Minibinder replacements against a DUF2258 domain-containing protein, trial by trial

Target, a DUF2258 domain-containing protein (possibly one domain of it): MKETFWESFMPLTQRFKISPTSKGAIFKLKRWFYLNFFTKISAEVKERNKQAWLELSRRLIDEINRRGASDKPARITLEYEKGANNEFTPLRATVELMEIKPLEVFTIELGKEERKVEEKTGEAEILKAQLSQLLKKAQELGISVEELIKRQS
Starting minibinder, 85 residues: NRIEILKDLIEILKEFIEQNSGSIGSGELNKEEFDLFDKVYEAFADIIDEKMKENPEKVERLLNKLEESDGDDFPIMKSFLDKLQ

Predicted complex (target, then binder):
Amino acid sequence: MKETFWESFMPLTQRFKISPTSKGAIFKLKRWFYLNFFTKISAEVKERNKQAWLELSRRLIDEINRRGASDKPARITLEYEKGANNEFTPLRATVELMEIKPLEVFTIELGKEERKVEEKTGEAEILKAQLSQLLKKAQELGISVEELIKRQS
Amino acid sequence: NRIEILKDLIEILKEFIEQNSGSIGSGELNKEEFDLFDKVYEAFADIIDEKMKENPEKVERLLNKLEESDGDDFPIMKSFLDKLQ
């Protein structure tokens, strides 16, 4: 039932979820490979698939290490072919490397007063809002932040 | 049995990697670590193939749950092996 509706020569795509680290992304891909291309097949196909997998895995490791990105959040998308005997042929692996940045920071106080924080926050919030508006207008006009800094010198 | 041996190997490898890798994300990806886990997954797949001959419906159910799992491979693999026994 699992393979009855597709031809063995059609390219397939596996898009994994975002992983908190690139290391974790590769392990998700490894688990997927061994479950889908290393069970319920002949020893000859297992060896073929293992070699294709090892080449893919080692190249992913090299590229992530070259970028120093082992701890960066990542999503892997793999394009591959599946042969009639469950032969695994990877065609293209796309790695989206990301950074986590806070969208918003807020604090809930559950017992003590917040007077001092609000006074400092109030002045900082006004300055932040003015800076944000300036940066937004600069982006709308196509002016880079670096150019603005140079003009002020 | 072979399942118990594999569970012990997984734990030993986890401890070995933690001693030699340091904190997660602190350095380069270690090819030797990945090679060791390839061998672990190969043994895991062999056990799946053997159990599939004995009770295919049970193994397929467990494999579907494993495929949907998201998280740390070590607890997932150990839980799966426990259920195969």
């Amino acid at each position: 039932m699992k393979e009855t509706f597709w031809e063995s020569f059609m390219p397939l795509t596996q898009r994994f979820k975002i992983s908190p680290t690139s290391k974790g992304a590769i392990f998700k891909l490894k688990r997927w490979f061994y479950l889908n291309f290393f069970t319920k097949i002949s020893a000859e196909v297992k060896e073929r698939n293992k070699q294709a997998w090892l080449e893919l895995s080692r190249r992913l490791i090299d590229e992530i290490n070259r970028r120093g990105a082992s701890d960066k959040p990542a999503r892997i998308t793999l394009e591959y072919e599946k042969g009639a005997n469950n032969e695994f042929t990877p065609l293209r692996a796309t790695v989206e490397l990301m950074e986590i940045k806070p969208l918003e920071v807020f604090t809930i106080e559950l017992g003590k007063e917040e007077r001092k924080v609000e006074e400092k926050t109030g002045e900082a919030e006004i300055l932040k809002a003015q800076l944000s508006q300036l940066l937004k207008k600069a982006q709308e006009l196509g002016i880079s932040v670096e150019e603005l800094i140079k003009r002020q010198s | 049995n072979r399942i118990e041996i594999l569970k012990d190997l997984i734990e030993i490898l986890k401890e070995f990697i933690e001693q030699n890798s340091g904190s997660i994300g602190s350095g380069e990806l270690n090819k030797e670590e990945f090679d060791l886990f390839d061998k672990v997954y190969e043994a895991f797949a062999d056990i799946i193939d053997e159990k599939m001959k004995e009770n295919p419906e049970k193994v397929e159910r467990l494999l579907n749950k494993l495929e949907e799992s998201d998280g740390d491979d070590f607890p997932i693999m150990k839980s799966f092996l426990d259920k195969l026994q």

The site on the target is formed by two helical stretches, roughly Lys23 to Asn36 and Lys46 to Asn65, plus the loops around Phe38 to Lys40 and Gly68 to Ser70. It mixes greasy residues (Ile26, Phe27, Leu35, Phe38, Ile61) with many basic ones (Lys23, Lys28, Lys30, Arg31, Lys46, Lys50, Arg58). The binder's helix 2 does most of the work, with Phe34 on the greasy patch and acidic residues facing the lysines and arginines. The loop before it, helix 3 and the start of helix 4 add the rest. Everything here, structures and outcomes alike, was computed; nothing was measured in an assay.

Trial 1 was L29V + F34M + D49E. In the loop before helix 2, the binder's Leu29 packed on target Lys23, Ile61, Ile64, Asn65 and Ser70, and its backbone bonded to Asn65. Phe34 packed on Ile26, Phe27, Lys30 and Ile61, with a backbone bond to Lys30. Asp49, late in helix 2, touched Thr39 and Lys40, bonded to the backbone of Lys40 and paired with Lys46. Introduced into the parent, the three replacements were predicted to produce no net change in binding, so the parent stayed as it was. Val29 kept only Ile61, Ser70 and the backbone bond, Met34 let go of Lys30, and Glu49 kept its polar contacts but not the packing on Lys40. Each replacement preserved the general character of the old side chain, which may be why little changed.

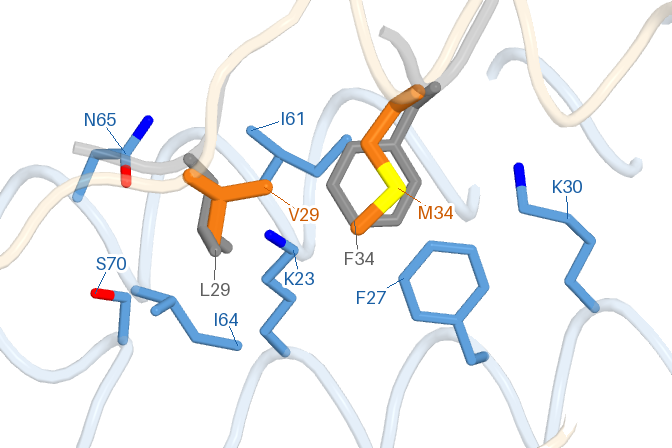
Close-up of L29V + F34M, old side chains in gray and new ones in orange, with target Lys23, Phe27, Lys30, Ile61, Ile64, Asn65 and Ser70 in blue. The close-ups each come from a single predicted structure, whose polar contacts are dashed; the text counts only contacts that most of the models share.

Trial 2 was E28T + Y41V. Glu28, in the same loop, packed on target Asn65, and Tyr41, in mid-helix 2, lay against Lys30, Arg31 and Tyr34. Predicted target engagement was reduced relative to the parent, which was kept. Thr28 made a backbone bond to Ser70, while Val41 held Lys30 and Tyr34 but lost Arg31. The pose also shifted, costing the binder's Lys31 its contacts with Ile61 and Asp62. Valine is much smaller than tyrosine and probably covered less of the surface, though the trial can't separate the two replacements.

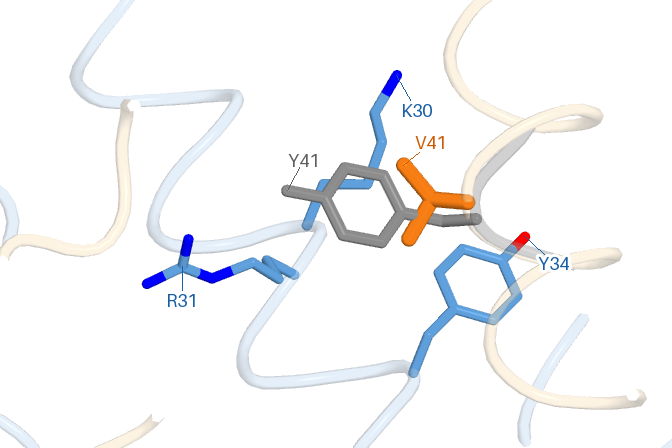
Close-up of Y41V, the old binder laid onto the new pose, with target Lys30, Arg31 and Tyr34.

Trial 3 was L29I + E42M + A45R. Leu29 made the contacts described above. Glu42 packed on target Tyr34, Phe38 and Lys50 and formed a salt bridge with Lys50, and Ala45, one turn on, sat against Phe38. Tried together, they made binding drop sharply, per the model, and the parent stayed. The prediction settled on no reliable pose, so there are no new contacts to compare. One plausible factor is charge: a negative residue was lost and a positive one added opposite a lysine-rich surface.

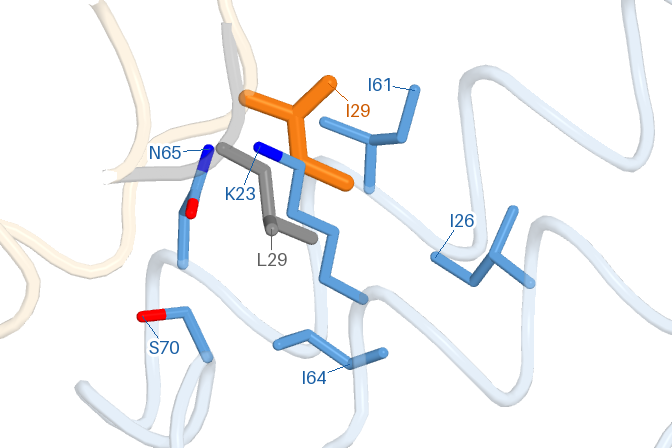
Close-up of L29I, the variant laid onto the earlier design's pose, with target Lys23, Ile26, Ile61, Ile64, Asn65 and Ser70.

Trial 4 was K31Y + L66F. Lys31, at the start of helix 2, packed on target Ile61 and paired with Asp62. Leu66, in helix 3, packed on Leu35. Introduced into the parent, the pair was predicted to produce a gain in binding, and both replacements were carried forward. Tyr31 packed on Arg58 and Ile61 and hydrogen-bonded to Asp62. Phe66 reached Arg31 as well as Leu35 and gained a backbone bond to Arg31. The pose shifted too, bringing Phe37 onto Lys30 and Glu67 onto Leu35. Larger aromatic side chains probably covered more of the target, but the credit can't be divided.

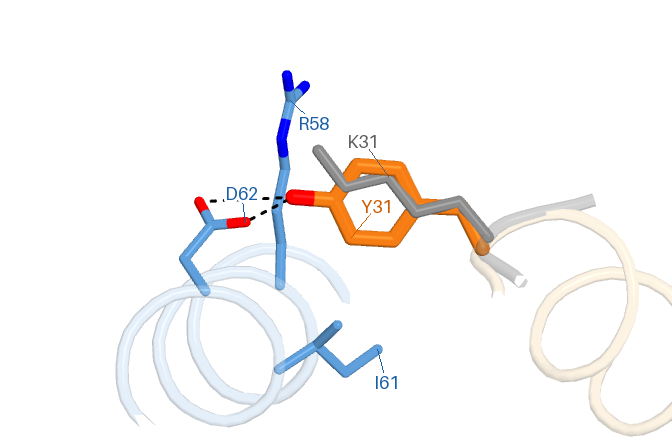
Close-up of K31Y, the old binder laid onto the new pose, with target Arg58, Ile61 and Asp62.

Trial 5 was G22A + G71E. Gly22 had no steady contact with the target, and Gly71, in the loop before helix 4, made a backbone bond to Arg31. Predicted target engagement was improved relative to the parent, so both replacements joined it. The listed contacts don't explain this: Ala22 still touched nothing steadily, and Glu71 made the same backbone bond. Added negative charge near a basic surface may have helped.

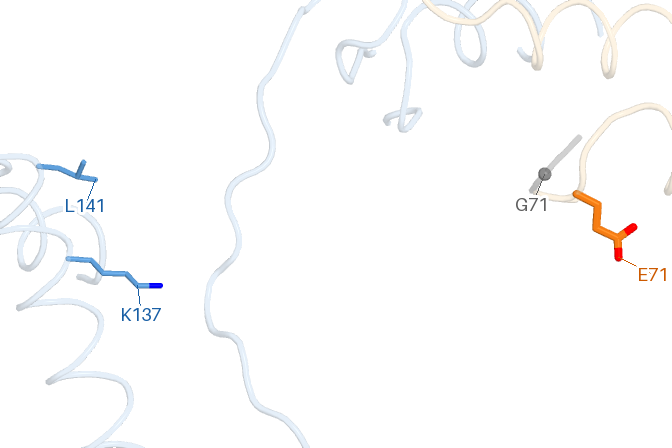
Close-up of G71E, with target Lys137 and Leu141.

Trial 6 was D49E + F66L + E67Q. In this parent Asp49 packed on target Thr39 and kept its polar contacts with Lys40 and Lys46, Phe66 made the contacts gained in trial 4, and Glu67 packed on Leu35 and hydrogen-bonded to Asn36. Tried together, they made binding fall a long way, per the model, and the parent stayed. Glu49 kept the polar contacts but lost Thr39. Leu66 still packed on Arg31 and Leu35 without the backbone bond, and Gln67 lost Asn36. Ser69 also lost a backbone bond to Lys28. D49E had been part of a neutral trial earlier, so positions 66 and 67 look more suspect, though neither was isolated.

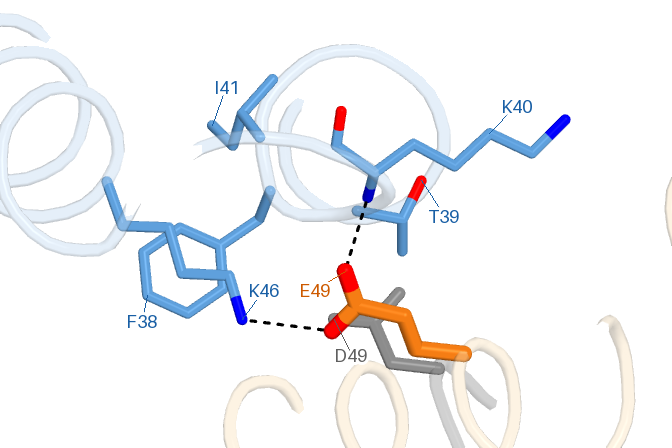
Close-up of D49E, with target Phe38, Thr39, Lys40, Ile41 and Lys46.

Trial 7 was L29I + D73N. Leu29 still had its original contacts, and Asp73, at the start of helix 4, formed a salt bridge with target Arg31. Introduced into the parent, the pair was predicted to produce a loss in binding, and it was not kept. Ile29 held Lys23, Ile61, Ser70 and the backbone bond to Asn65, but not Ile64. Asn73 only grazed Phe27 and Arg31. New backbone bonds to Ser70 from Gly27 and Glu28 didn't make up the difference. Neutral asparagine can't form the salt bridge, a likely part of the cost.

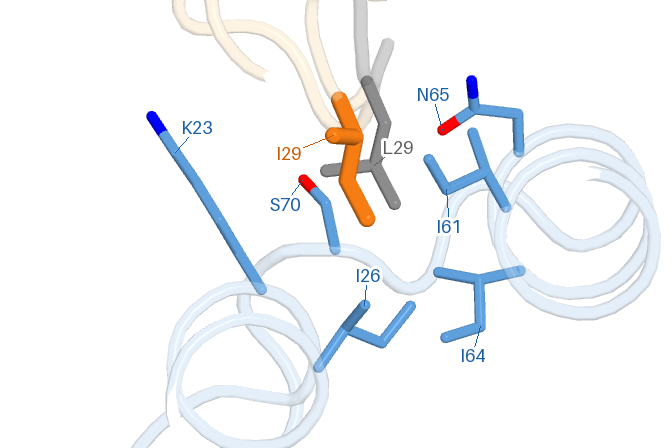
Close-up of L29I, with target Lys23, Ile26, Ile61, Ile64, Asn65 and Ser70.

Trial 8 was E33L + F34Y + D72T. Glu33 paired with target Lys23, Phe34 packed on Ile26, Phe27 and Ile61 with its backbone bonded to Lys30, and Asp72 had only marginal contact with Arg31. Predicted target engagement was greatly reduced relative to the parent, which was kept. Leu33 found no steady partner, Tyr34 packed as before but lost the backbone bond, and Thr72 stayed marginal. Leucine offers no charge to Lys23, which may account for part of the loss.

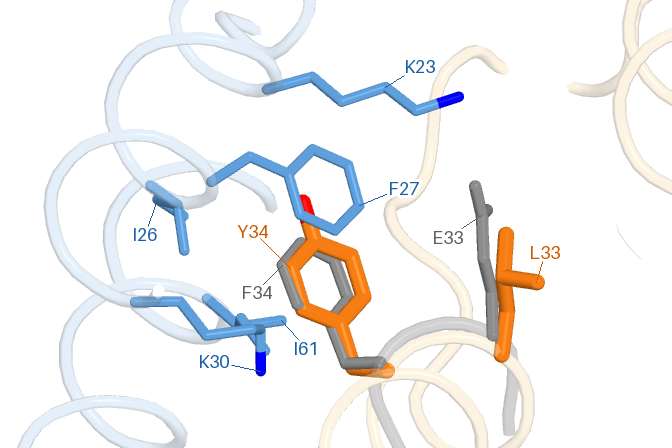
Close-up of F34Y + E33L, the old binder laid onto the new pose, with target Lys23, Ile26, Phe27, Lys30 and Ile61.

Trial 9 was L29F + D49L. The old residues were Leu29, spread over target Lys23, Ile61, Ile64, Asn65 and Ser70, and Asp49, with its polar contacts to Lys40 and Lys46. With both replaced, binding dropped, per the model, and the parent stayed. Phe29 turned to Lys23, Ile26, Phe27 and Ile61, and Leu49 kept only Thr39. Phe34 gained packing on Lys30, Trp53 and Ser57, evidently not enough to compensate. Leucine can't replace aspartate's polar contacts, a probable contributor.

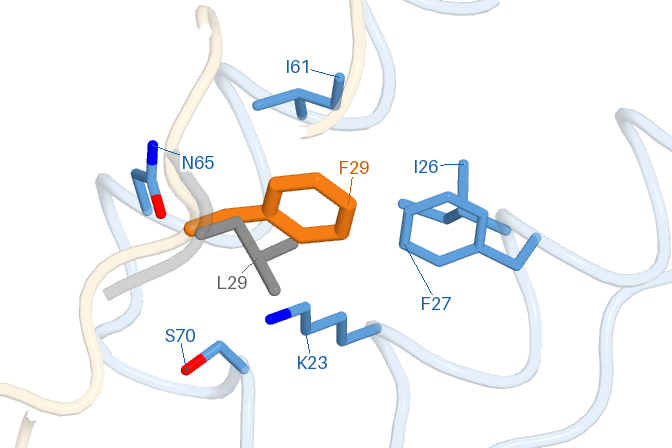
Close-up of L29F, the old binder laid onto the new pose, with target Lys23, Ile26, Phe27, Ile61, Asn65 and Ser70.

Trial 10 was F66I + D73N. Phe66 packed on target Arg31 and Leu35 with a backbone bond to Arg31, and Asp73 paired with the same arginine. Introduced into the parent, the two were predicted to produce a large loss in binding, and the parent stayed. Ile66 still packed on both residues but lost the backbone bond, Asn73 packed on Phe27 instead, and Glu67 came off Leu35. Both replacements weakened the hold on Arg31, which probably mattered.

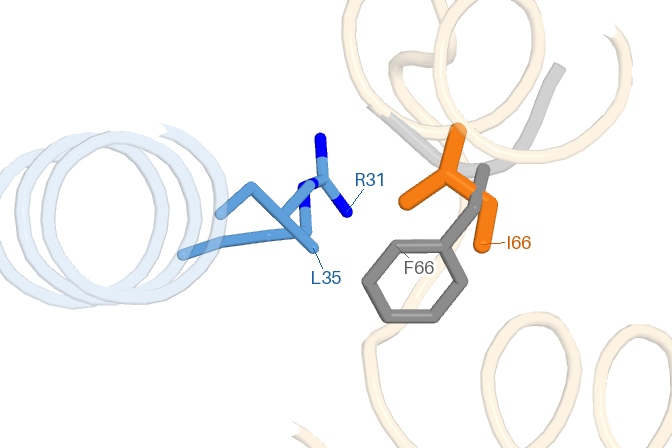
Close-up of F66I, with target Arg31 and Leu35.

Trial 11 was E33Y + M52Q. Glu33 paired with target Lys23, and Met52, near the end of helix 2, packed on Lys40. Predicted target engagement was comparable to the parent's, so the parent was unchanged. Tyr33 packed on Lys23 and Phe27, and Gln52 stayed on Lys40. The aromatic ring's new packing may have offset the lost salt bridge.

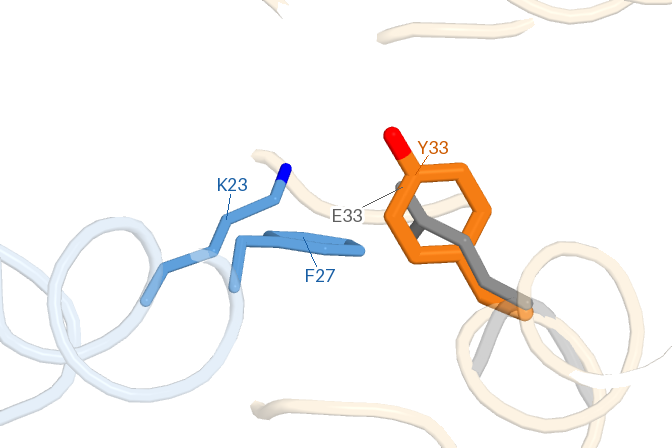
Close-up of E33Y, with target Lys23 and Phe27.

Trial 12 was E28R + L29I + A43M. Glu28 packed on target Asn65, Leu29 had its usual contacts, and Ala43 touched nothing steadily. With all three in place, binding rose, per the model, and they were carried forward. Arg28 kept Asn65 and added a backbone bond to Ser70. Ile29 kept Lys23, Ile61, Ile64, Ser70 and the backbone bond to Asn65. Met43 still had no steady contact. Gly27 gained backbone bonds to Ala69 and Ser70, and Phe34 packed on Lys30. The better-anchored loop is a likely reason, but no single replacement can be credited, and L29I had already appeared in two losing trials.

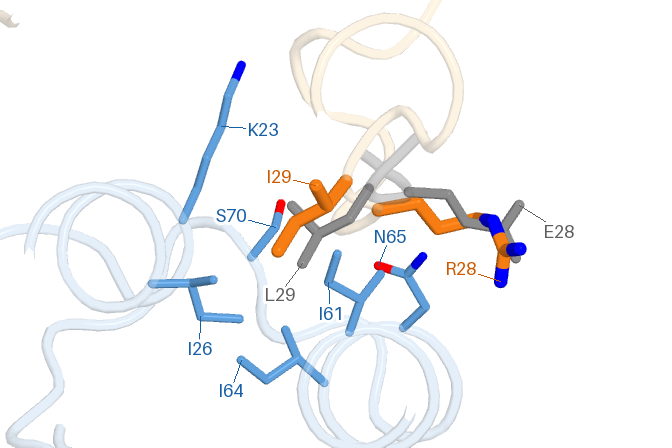
Close-up of L29I + E28R, with target Lys23, Ile26, Ile61, Ile64, Asn65 and Ser70.

Trial 13 was F34Y + E42Q. Phe34 now packed on target Ile26, Phe27, Lys30, Trp53, Ser57 and Ile61, and Glu42 held Tyr34, Phe38 and Lys50. Introduced into the parent, the pair was predicted to produce a loss in binding, and it was dropped. Tyr34 lost only Trp53. Gln42 hydrogen-bonded to Tyr34 but let go of Lys50, as might be expected once the charge was gone.

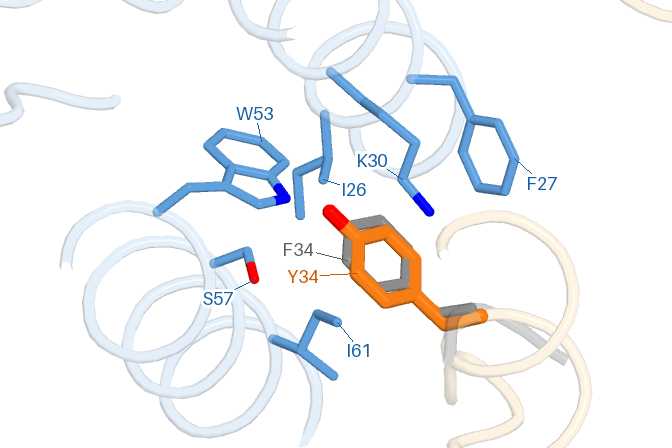
Close-up of F34Y, the old binder laid onto the new pose, with target Ile26, Phe27, Lys30, Trp53, Ser57 and Ile61.

Trial 14 was S69L + D73S. Ser69, in the loop after helix 3, made backbone bonds to target Lys28 and Arg31, and Asp73 paired with Arg31. Predicted target engagement was greatly reduced relative to the parent, which stayed. Leu69 kept the bond to Arg31 but not the one to Lys28, and Ser73 touched nothing steadily. Serine is uncharged and can't replace the salt bridge, which probably hurt.

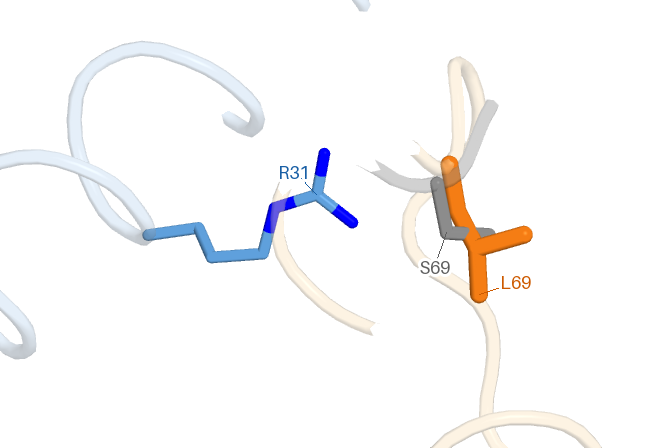
Close-up of S69L, with target Arg31.

Trial 15 was Y31F + E33Q + E67V. Tyr31 packed on target Arg58 and Ile61 and hydrogen-bonded to Asp62, Glu33 paired with Lys23, and Glu67 packed on Leu35 and bonded to Asn36. With all three replaced, binding dropped, per the model, and the parent stayed. Phe31 and Val67 kept the packing but lost the hydrogen bonds, and Gln33 had only slight contact with Lys23. Loss of polar partners at all three positions is the simplest explanation.

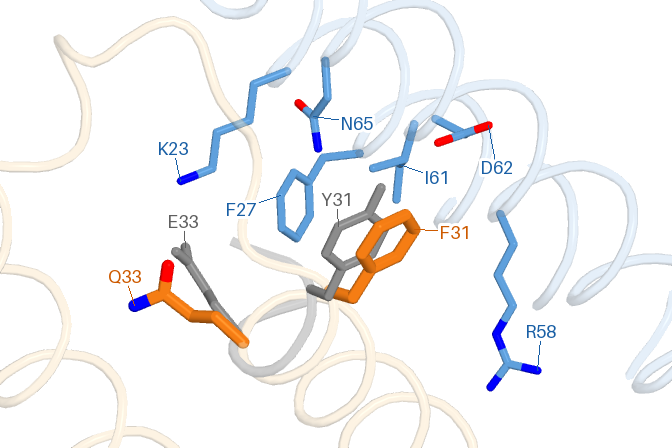
Close-up of Y31F + E33Q, with target Lys23, Phe27, Arg58, Ile61, Asp62 and Asn65.

Trial 16 was Y31V + E42R + D46F. Tyr31 and Glu42 had the contacts already given, and Asp46 formed a salt bridge with target Lys46. Introduced into the parent, they were predicted to produce a loss in binding, and none was kept. Val31 scarcely met Ile61, Arg42 sat close to the like-charged Lys50, and Phe46 found no steady contact. The backbone bonds from Gly27 and Arg28 to the 69–70 loop were lost as well. Two acidic residues facing lysines were gone, a likely part of the problem.

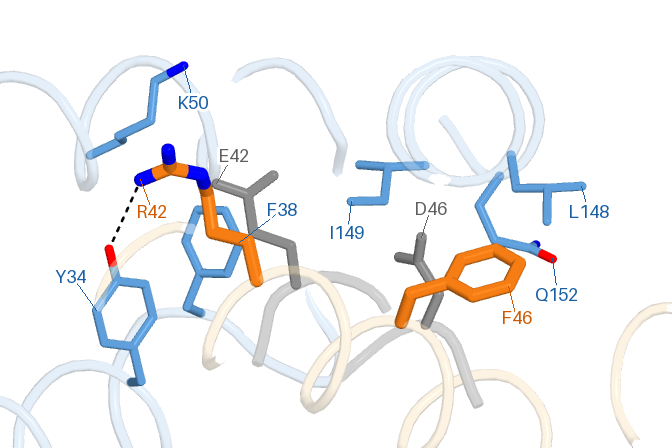
Close-up of E42R + D46F, the old binder laid onto the new pose, with target Tyr34, Phe38, Lys50, Leu148, Ile149 and Gln152.

Trial 17 was F34Y + E42D + F66E. Phe34 sat in its greasy patch, Glu42 paired with target Lys50, and Phe66 packed on Arg31 and Leu35. Predicted target engagement was far below the parent's, and the parent stayed. No dependable pose emerged, so the new contacts are unknown. A charged glutamate is a poor match for Leu35, which may have contributed.

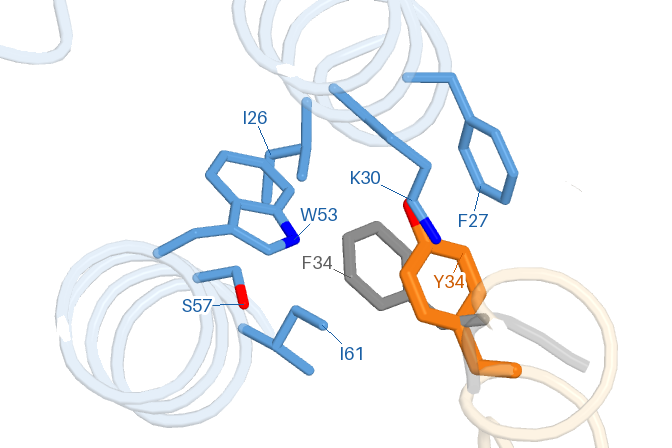
Close-up of F34Y, the variant laid onto the earlier design's pose, with target Ile26, Phe27, Lys30, Trp53, Ser57 and Ile61.

Trial 18 was F37Y + S69F + D73S. Phe37 packed on target Phe27 and Lys30, Ser69 made backbone bonds to Lys28 and Arg31, and Asp73 paired with Arg31. With these replaced, binding dropped, per the model, and the parent stayed. Tyr37 kept both contacts, Phe69 lost Lys28, and Ser73 had no steady contact. Phe66 lost its backbone bond to Arg31 and Glu67 its bond to Asn36. The lost charge at position 73 is again a likely factor.

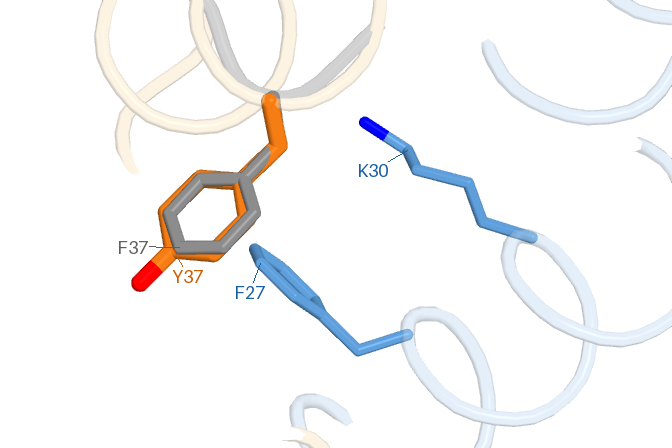
Close-up of F37Y, with target Phe27 and Lys30.

The best design overall was therefore the parent left by trial 12, carrying G22A + E28R + L29I + K31Y + A43M + L66F + G71E. It was predicted to bind far better than the start.

Final design: NRIEILKDLIEILKEFIEQNSASIGSGRINYEEFDLFDKVYEMFADIIDEKMKENPEKVERLLNKFEESDEDDFPIMKSFLDKLQ

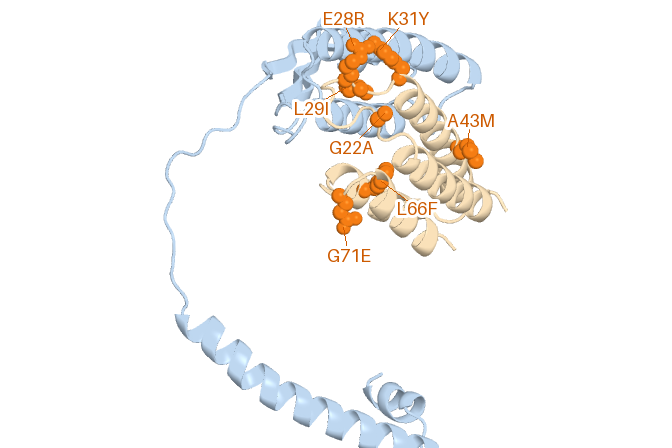
The whole final complex, target in pale blue and binder in pale orange, with the side chains that differ from the start shown as orange spheres.

As for what this target wants, the predictions favor a greasy, aromatic core ringed by acidic residues. Position 34 suits phenylalanine: methionine was tolerated in one combination, while tyrosine appeared only in losing ones. Position 66 also favors phenylalanine, since leucine, isoleucine and glutamate all sat in trials that lost heavily. Position 31 favors tyrosine, which both packs and hydrogen-bonds; phenylalanine and valine came with losses. Tyr41 is better left large.

Around that core, keep the acids that face basic target residues: Glu42 at Lys50, Asp46 at Lys46, Asp49 at Lys40 and Lys46, and Asp73 at Arg31. Asparagine or serine at 73 lost in all four trials that included one, always alongside other replacements. Glu33 suits Lys23, though tyrosine held even there; leucine and glutamine did not. Glu67 is also worth keeping, as glutamine and valine both came with losses.

The loop at 27 to 29 seems to need good backbone bonding to the target's 69–70 loop and a mid-sized greasy residue at 29. The evidence on isoleucine there is mixed, and phenylalanine did poorly in its one trial. Avoid bulky greasy residues at 69, and avoid adding positive charge at 42 or 45. Nearly all of this comes from combined replacements, so single-residue versions would be the natural next check.